Q: What surface does this nanobody cover on its target, a bacterial GNAT family protein?

Target: MLTLTPSTPQDLPHILAAEAADDTAPFILPWPREQHLAAMADPDCAHWAIRQADTGAWLGFVMLFGLNSPHRAIELRRIVCAQKGAGLGRAALQAVMAQAFGPLNAHRLWLDVKTNNARAYHLYRAVGFIEEGVLRDCLREGDGFASLRVMSLLERDPAAQPFRLSC

Starting binder: QVQLQESGGGLVQPGGSLRLSCIASGRTSDDYIYGWFRQVPGKERTFVSGISGDGDYTYYVNSVKGRFTISRDRAKNTVYLQMNSLKPEDTAVYYCAAKGDLLGYDYWGQGTQVTVSS

Predicted starting complex, target first:
Amino acid sequence: MLTLTPSTPQDLPHILAAEAADDTAPFILPWPREQHLAAMADPDCAHWAIRQADTGAWLGFVMLFGLNSPHRAIELRRIVCAQKGAGLGRAALQAVMAQAFGPLNAHRLWLDVKTNNARAYHLYRAVGFIEEGVLRDCLREGDGFASLRVMSLLERDPAAQPFRLSC
Amino acid sequence: QVQLQESGGGLVQPGGSLRLSCIASGRTSDDYIYGWFRQVPGKERTFVSGISGDGDYTYYVNSVKGRFTISRDRAKNTVYLQMNSLKPEDTAVYYCAAKGDLLGYDYWGQGTQVTVSS
């Protein structure tokens, strides 16, 4: 079982290492330490540690943006698990959905994902996210460019409904 | 639960300075992020500045960078906002807040009025 807790500056070594890991770095642009600290302070941002419920072990982190959007549209900006596989990504994503459609009162939870990130794309589809389109060559990467798929889940969608009815 | 109490507000002329204080009591933590917000009547509360509980990292919105300085005295559990070069648009009720839960800033003071008038 996992829990979500607020990230703290003491989590930074774990955060930076997870972004730099070989199985994560090709798919995200790592942030410098200062950018993560700014996000921790920003009231429009949630920066959360994913922890093992029994031990408190750090398992990854999540960032959400747009908590105060007048459109009730929250961006899942980043979700990084320290270990791939073993259902951690699904469990973490479902915990995020519970917060987004529950206490955060999102109408729309949306994300983008690099088109070459098949693992993340498969996961988002499996939990009910719907692809809206592809932003062609929207990121410069080294000598080339990368494209992003935009995906979303609305509060009325079947996958989100259980989290709106929580007691 | 952390309790927060602000002080140091007042009336000041444009270009003047004030120092706001926020005393934290109860369950305080170096793991919290402390922040200052301000609210103009009829508008939503807006973020001004934040500081990590250990005091090492600060964040400012663009409109106050270079004029406001946030700091924390860990021994006194007090967060300060030094406000210099004040402008009429800085007039607001200033709130101290703490972010220690998933949903953002959950702990708030009562507010202190800052009025900058010419």

A: It covers a largely nonpolar patch centred on the target's helix around Met40 and Ala41, the loop at Pro43 and the strand through Trp48. Numbering is sequential along each chain, not by antibody convention. All structures and binding changes here are computed, not measured. The template is the best design so far.

Q: In the binder's CDR3, Lys99 hydrogen-bonds to the backbone of target Met40, Asp42 and Cys45, and Leu103 rests on target Pro103 and Leu104. With K99R/L103K, would binding get stronger?

A: Yes, it is predicted to strengthen, and this becomes the template. Arg99 keeps those bonds, plausibly because both cations suit backbone carbonyls, while Lys103 touches only target Leu104. The contacts don't explain the gain.

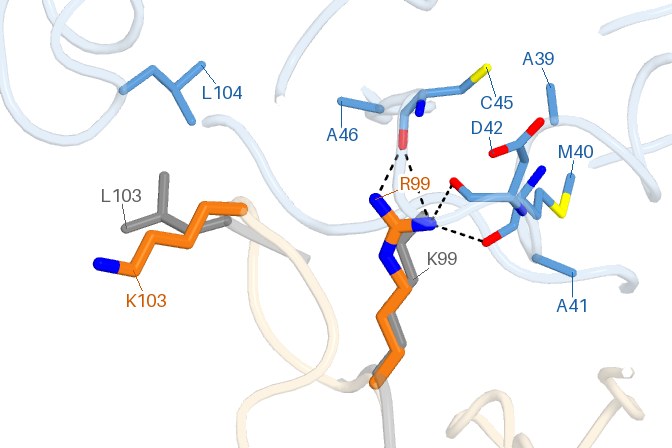
K99R/L103K near target Met40, Asp42, Cys45 and Leu104, with old side chains gray, new ones orange and target residues blue. Each close-up shows one of several predicted models, with close polar atoms joined by dashes; the text follows the consensus of the predictions, so the two can differ.

Q: Binder Tyr59, in CDR2, touches target Ala38. In CDR3, Asp101 grazes target Pro6, Lys103 touches target Leu104, and Gly104 has no steady partner. Does Y59W/D101P/K103G/G104R disrupt association?

A: No, predicted association is promoted, and all four substitutions carry forward. Trp59 covers target Pro9, Leu37 and Ala41 and bonds to Leu37's backbone. Arg104 bonds to the backbone of target Pro103 and lies against target Leu104. Pro101 and Gly103 make only light contact but may shape the loop. No substitution can be credited alone.

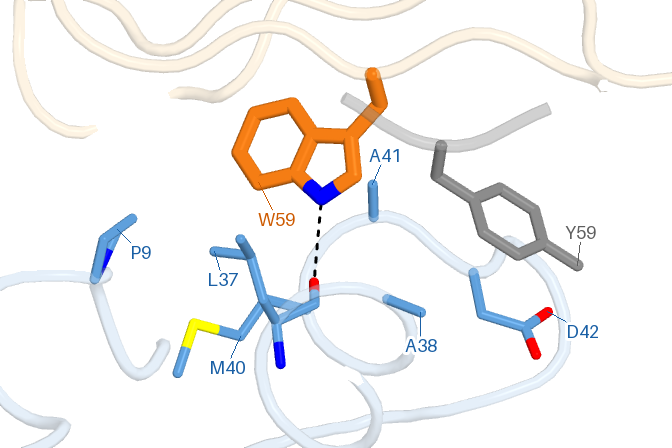
Y59W near target Pro9, Leu37 and Ala41.

Q: Binder Tyr57, in CDR2, sits on target Pro9. Binder Leu102 touches target Pro103 and makes a backbone hydrogen bond with target Trp48. Does Y57M/L102G raise, lower or preserve binding?

A: It lowers predicted binding sharply, leaving no reliable pose. Losing a ring and a leucine side chain probably removes nonpolar packing at both ends of the site.

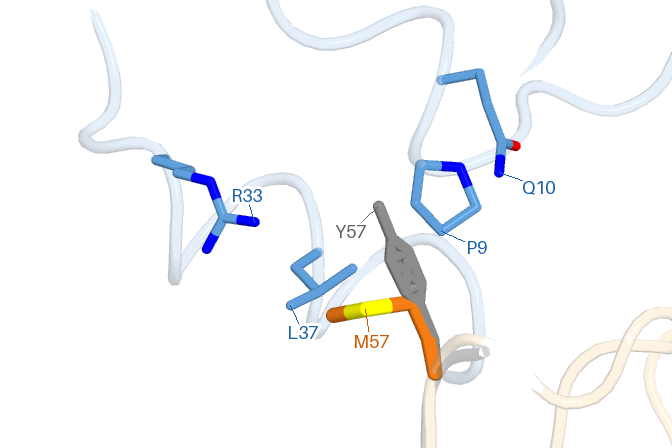
Y57M, overlaid on the template's pose, near target Pro9 and Leu37.

Q: Binder Asp54, in CDR2, hydrogen-bonds to target Gln10, Gly103 skims the target strand, and Arg104 holds target Pro103 and Leu104. Does D54T/G103M/R104F enhance binding?

A: No, predicted binding falls greatly, with no dependable placement. Phenylalanine cannot supply arginine's side-chain hydrogen bonds, and methionine may crowd the reshaped loop.

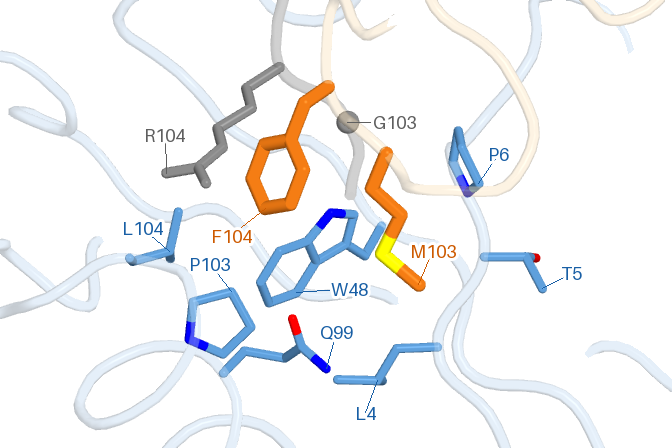
G103M/R104F near target Trp48, Pro103 and Leu104.

Q: Binder Trp59 covers target Pro9, Leu37 and Ala41, and Leu102 contacts target Trp48 and Pro103. Would W59Y/L102S strengthen binding?

A: No, it is expected to weaken greatly, and the complex is uncertain. Tyr59 worked in the starting binder, so suspicion falls on the small, polar serine replacing leucine.

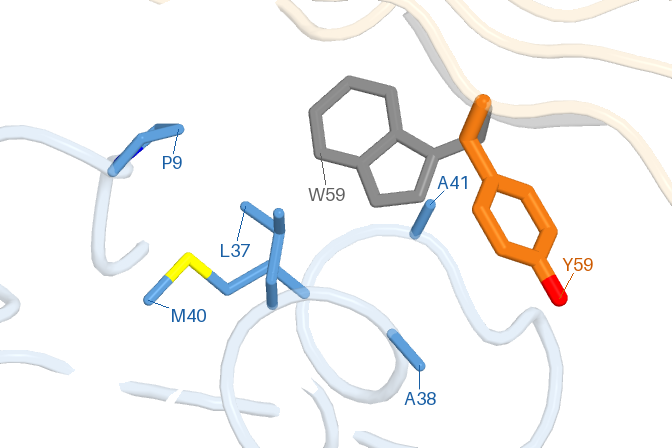
W59Y, overlaid on the template's pose, near target Pro9, Leu37 and Ala41.

Q: Binder Arg99 bonds to the target backbone, Gly100 brushes target Pro6, and Leu102 leans on target Pro103. Does R99Y/G100P/L102V disrupt association?

A: Yes, severely in the prediction, which finds no convincing pose. Tyrosine likely cannot serve several carbonyls at once, proline restricts the loop, and valine has less reach.

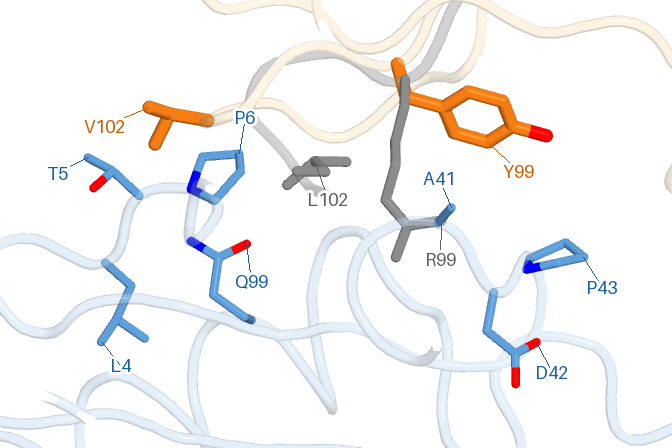
R99Y/L102V, overlaid on the template's pose, near target Pro6, Ala41 and Asp42.

Q: Consider I33P/R99N/G100A. Binder Ile33, in CDR1, packs against target Met40, Arg99 bonds to that residue's backbone, and Gly100 lies near target Pro6. Does binding rise, fall or hold?

A: Predicted binding falls steeply, and the binder's position is unresolved. Asparagine is neutral and probably too short for the carbonyls, while proline may distort CDR1.

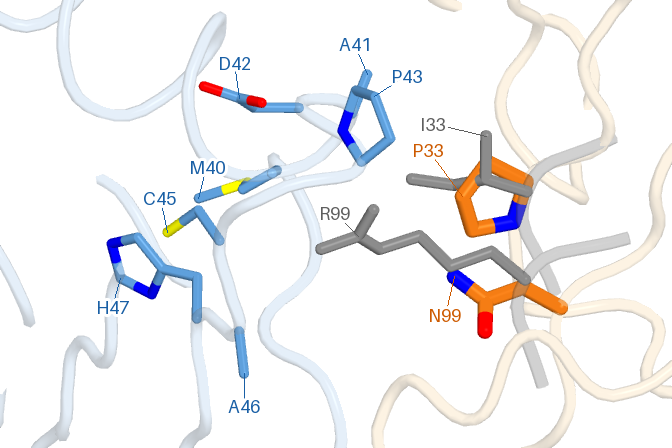
R99N/I33P, overlaid on the template's pose, near target Met40, Asp42 and Cys45.

Q: Binder Leu102 and Arg104 both contact target Pro103, and they also reach target Trp48 and Leu104, respectively. Does L102Y/R104G enhance binding?

A: No, computed binding is much reduced. Tyr102 still touches target Pro103 but loses the Trp48 bond, and Gly104 merely grazes target Leu67. That bond uses the backbone, so the bulkier ring may displace the loop, though removing arginine could also be responsible.

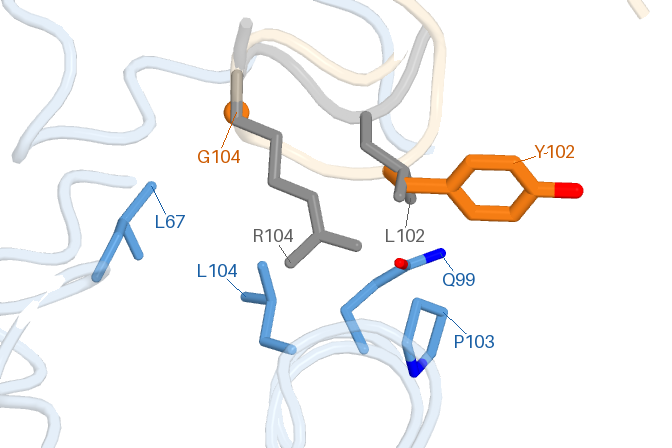
L102Y/R104G near target Leu67, Pro103 and Leu104.

Q: Binder Gly100 and Pro101 brush target Pro6, and Leu102 sits by target Trp48 and Pro103. With G100M/P101W/L102K, would binding get stronger?

A: No, the prediction is far weaker, without a trustworthy pose. Two bulky residues may not fit this turn, and lysine brings charge to a nonpolar contact.

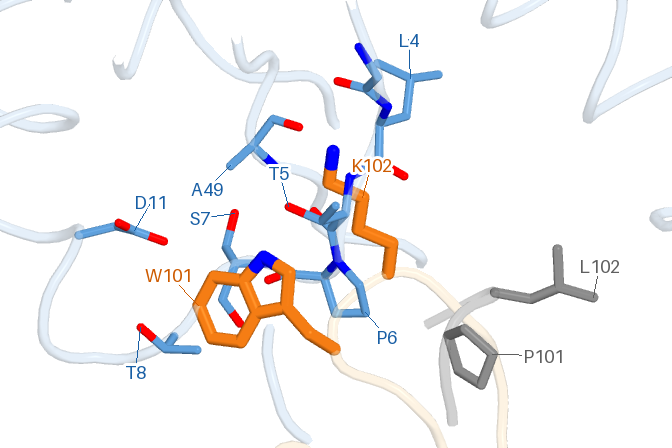
L102K/P101W, overlaid on the template's pose, near target Leu4, Thr5 and Pro6.

Q: Binder Trp59 lies on the target helix, Pro101 is near target Pro6, and Tyr105 packs against target Ala41 and Pro43 while bonding to Ala41's backbone. Does W59M/P101L/Y105L disrupt association?

A: Yes, modelled association suffers badly, and no clear arrangement emerges. Two flat rings disappear along with their side-chain hydrogen-bond donors, which may explain it.

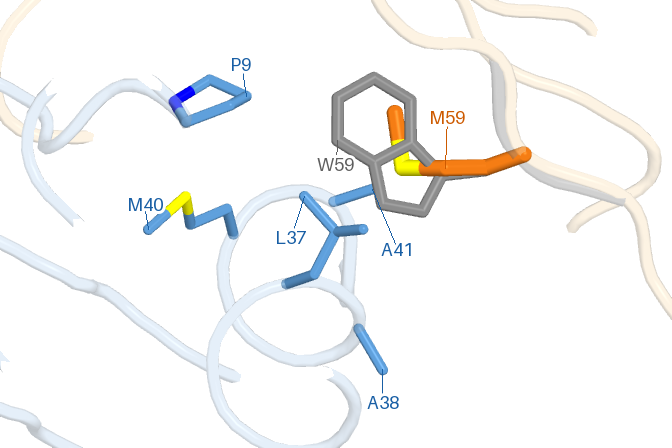
W59M, overlaid on the template's pose, near target Pro9, Leu37 and Ala41.

Q: Binder Arg99 bonds to the backbone of target Met40, Asp42 and Cys45, and Arg104 to that of target Pro103. What does R99F/R104K do to binding?

A: It lowers predicted binding greatly, leaving the pose in doubt. Lysine preserves the charge at 104, so the likelier cause is Phe99, whose ring offers the carbonyls no donor.

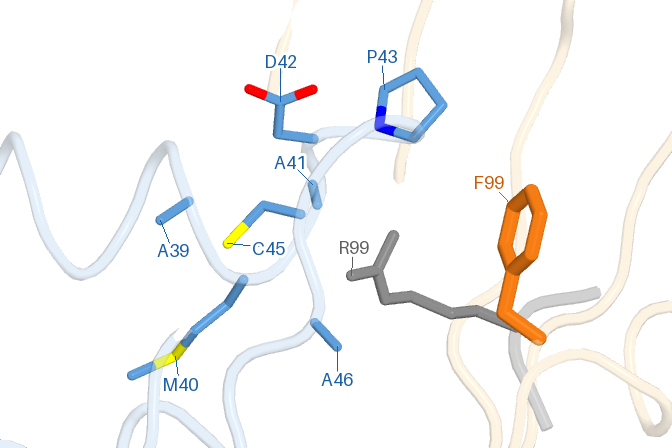
R99F, overlaid on the template's pose, near target Met40, Asp42 and Cys45.

Q: Binder Ile33 rests against target Met40. Does I33V enhance binding?

A: Yes, it enhances predicted binding and enters the template. Val33 only brushes target Met40 and Ala41, but binder Arg99 gains a bond to Ala41's backbone and Arg104 reaches target Leu67. This substitution stands alone, so the gain belongs to it. Trimming one carbon perhaps lets neighbouring residues settle closer.

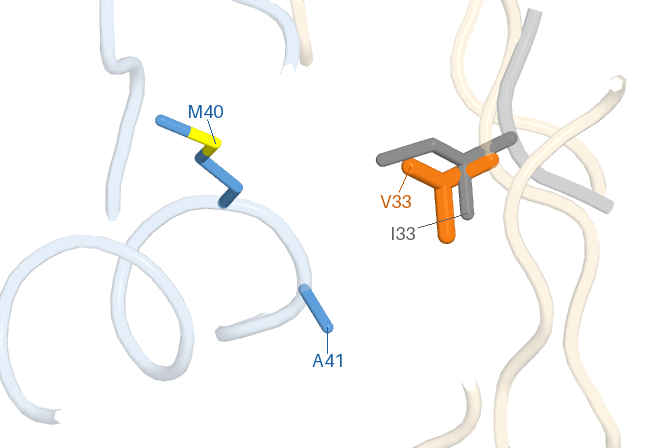
I33V near target Met40 and Ala41.

Q: Binder Trp59 touches target Leu37 and Ala41, Arg99 bonds to the backbone around Ala41, and Gly103 skims target Trp48. Would W59Y/R99F/G103L strengthen binding?

A: No, it is predicted to weaken greatly, with no credible pose. The starting binder had both Tyr59 and Leu103, which again points toward Phe99.

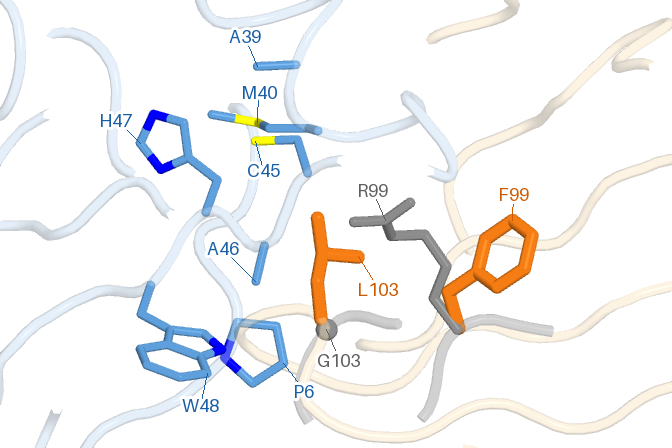
R99F/G103L, overlaid on the template's pose, near target Met40, Cys45 and Trp48.

Q: Binder Pro101 grazes target Pro6, and Arg104 lies along target Leu67 and Leu104. Does P101I/R104E disrupt association?

A: Yes, predicted association is heavily disrupted, and the placement is unreliable. Glutamate's shorter, acidic side chain may suit those leucines poorly, or the loop may miss proline's rigidity.

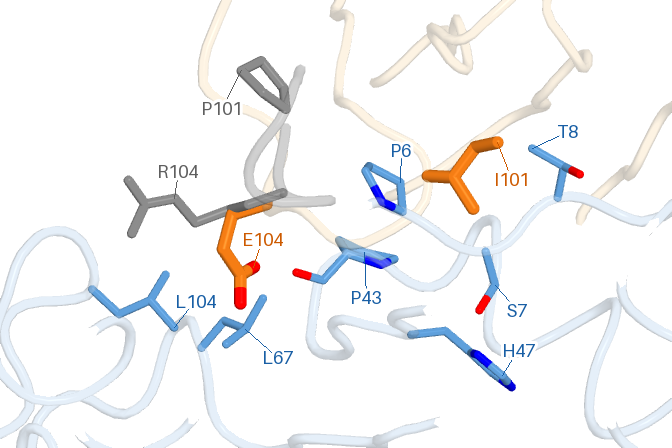
R104E/P101I, overlaid on the template's pose, near target Pro6, Leu67 and Leu104.

Q: Consider D54L/R99M/P101W/R104Y. Binder Asp54 bonds to target Gln10 and Arg99 to the target backbone, while Pro101 brushes target Pro6 and Arg104 touches target Leu67 and Leu104. Is binding raised, lowered or preserved?

A: It is lowered drastically in the prediction, with no settled pose. Leucine and methionine cannot replace the hydrogen bonds at 54 and 99, though four changes blur the cause.

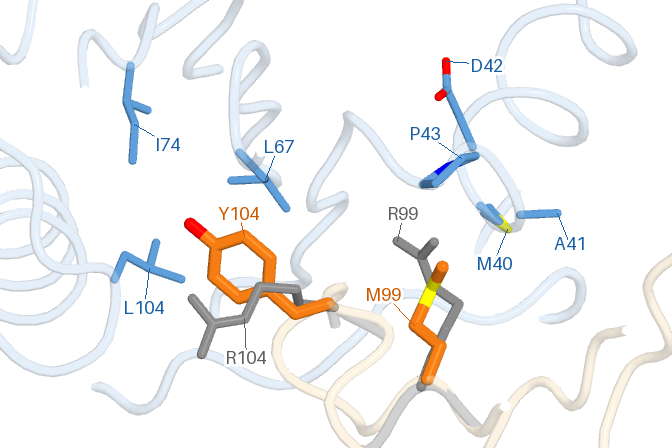
R99M/R104Y, overlaid on the template's pose, near target Met40, Asp42, Leu67 and Leu104.

Q: Binder Thr58, in CDR2, has no steady contact, Trp59 holds target Leu37 and Ala41, and Arg99 bonds to the backbone around Ala41. Does T58A/W59Y/R99K enhance binding?

A: Yes, predicted binding improves, making this the template. Ala58 has no steady partner either, Tyr59 returns to target Ala38, and Lys99 bonds to target Met40, Asp42 and Cys45. Binder Asp31 picks up target Thr8, and Val33 and Phe47 pack against Ala41, suggesting a slight reseating. Credit cannot be divided, but Trp59 and Arg99 are evidently dispensable.

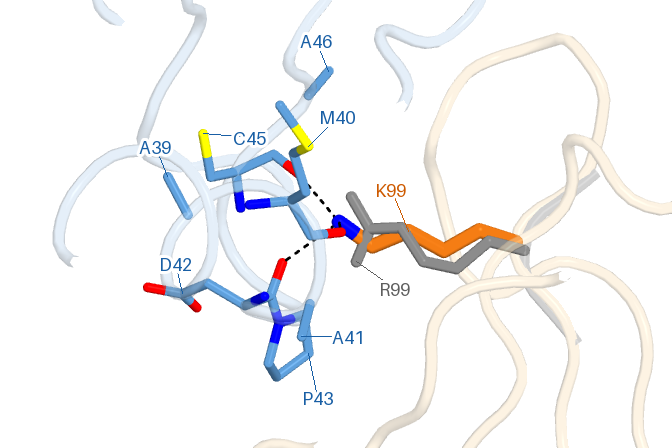
R99K near target Met40, Asp42 and Cys45.

Q: Binder Tyr59 touches target Ala38, Lys99 bonds to the target backbone, and Gly100 brushes target Pro6. With Y59L/K99N/G100V, would binding get stronger?

A: No, it is expected to be far weaker, and no firm pose appears. Asparagine again probably lacks the necessary reach and charge, although the other substitutions may contribute.

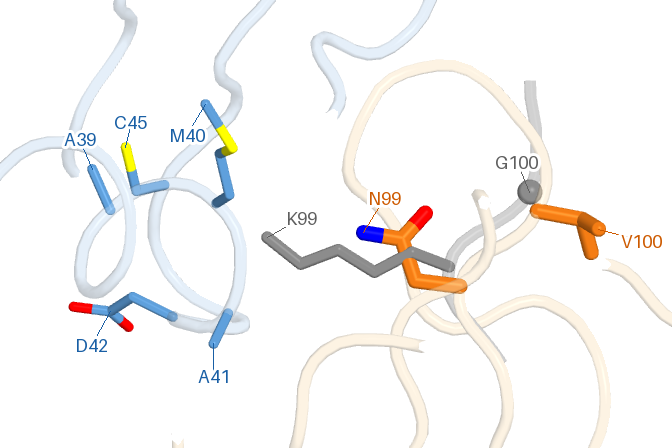
K99N/G100V near target Met40, Asp42 and Cys45.

Q: Binder Tyr57 packs against target Pro9 and Leu37, and Gly100 lies near target Pro6. Does Y57W/G100V disrupt association?

A: Yes, predicted association is strongly disrupted, and the binder shifts. Trp57 keeps Pro9 but trades Leu37 for target Met40 and Ala41, while Val100 has no steady contact. Despite some new contacts, binder Asp31, Val33 and Ser52 lose their hold on target Thr8, Ala41 and Pro9. Added bulk at either position may push the binder out of register.

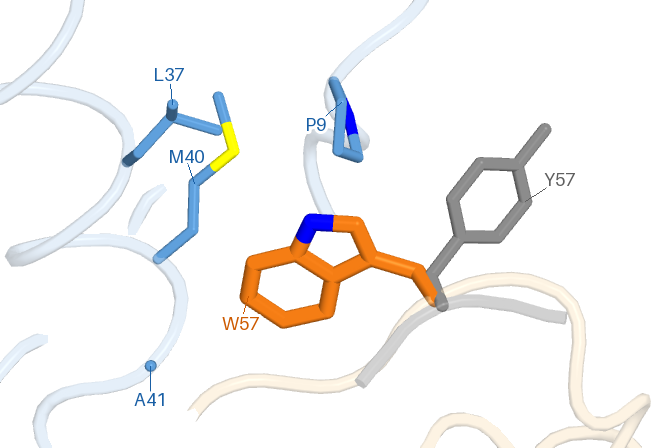
Y57W near target Pro9, Leu37, Met40 and Ala41, with the old binder laid onto the new pose.

Q: Which design is best overall, and what does this target want?

A: The best is the T58A/W59Y/R99K variant, predicted to bind far better than the start, with a confidently modelled interface. Its net substitutions are I33V/T58A/D101P/L103G/G104R.

Best design: QVQLQESGGGLVQPGGSLRLSCIASGRTSDDYVYGWFRQVPGKERTFVSGISGDGDYAYYVNSVKGRFTISRDRAKNTVYLQMNSLKPEDTAVYYCAAKGPLGRYDYWGQGTQVTVSS

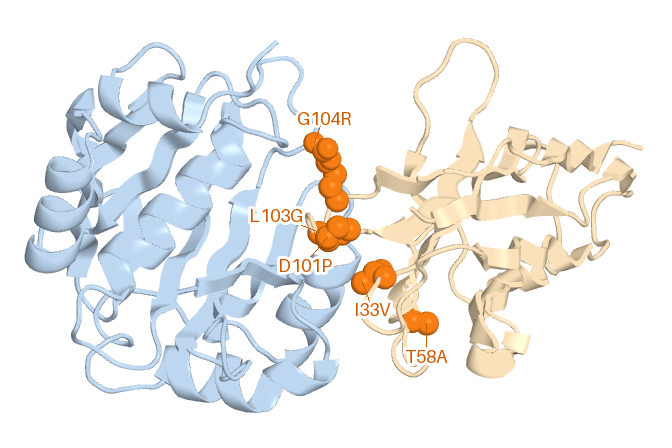
The final complex, with the target pale blue, the binder pale orange and side chains differing from the start as orange spheres.

The predictions favor lysine or arginine at binder position 99, facing the backbone of target Met40, Asp42 and Cys45. They favor leucine at 102, by target Trp48 and Pro103, and arginine at 104, along target Leu67 and Leu104. Binder rings cover the nonpolar surface: Tyr57 on target Pro9 and Leu37, tyrosine or tryptophan at 59 on the helix, and Phe37, Phe47 and Tyr105 around target Pro43. Binder Asp54 pairs with target Gln10, and valine does better than isoleucine at 33.

They disfavor neutral residues at 99, replacing Leu102, and bulk in the binder's Gly100–Pro101 turn. Those warnings come from combined substitutions, so only the preference for Val33 is shown in isolation.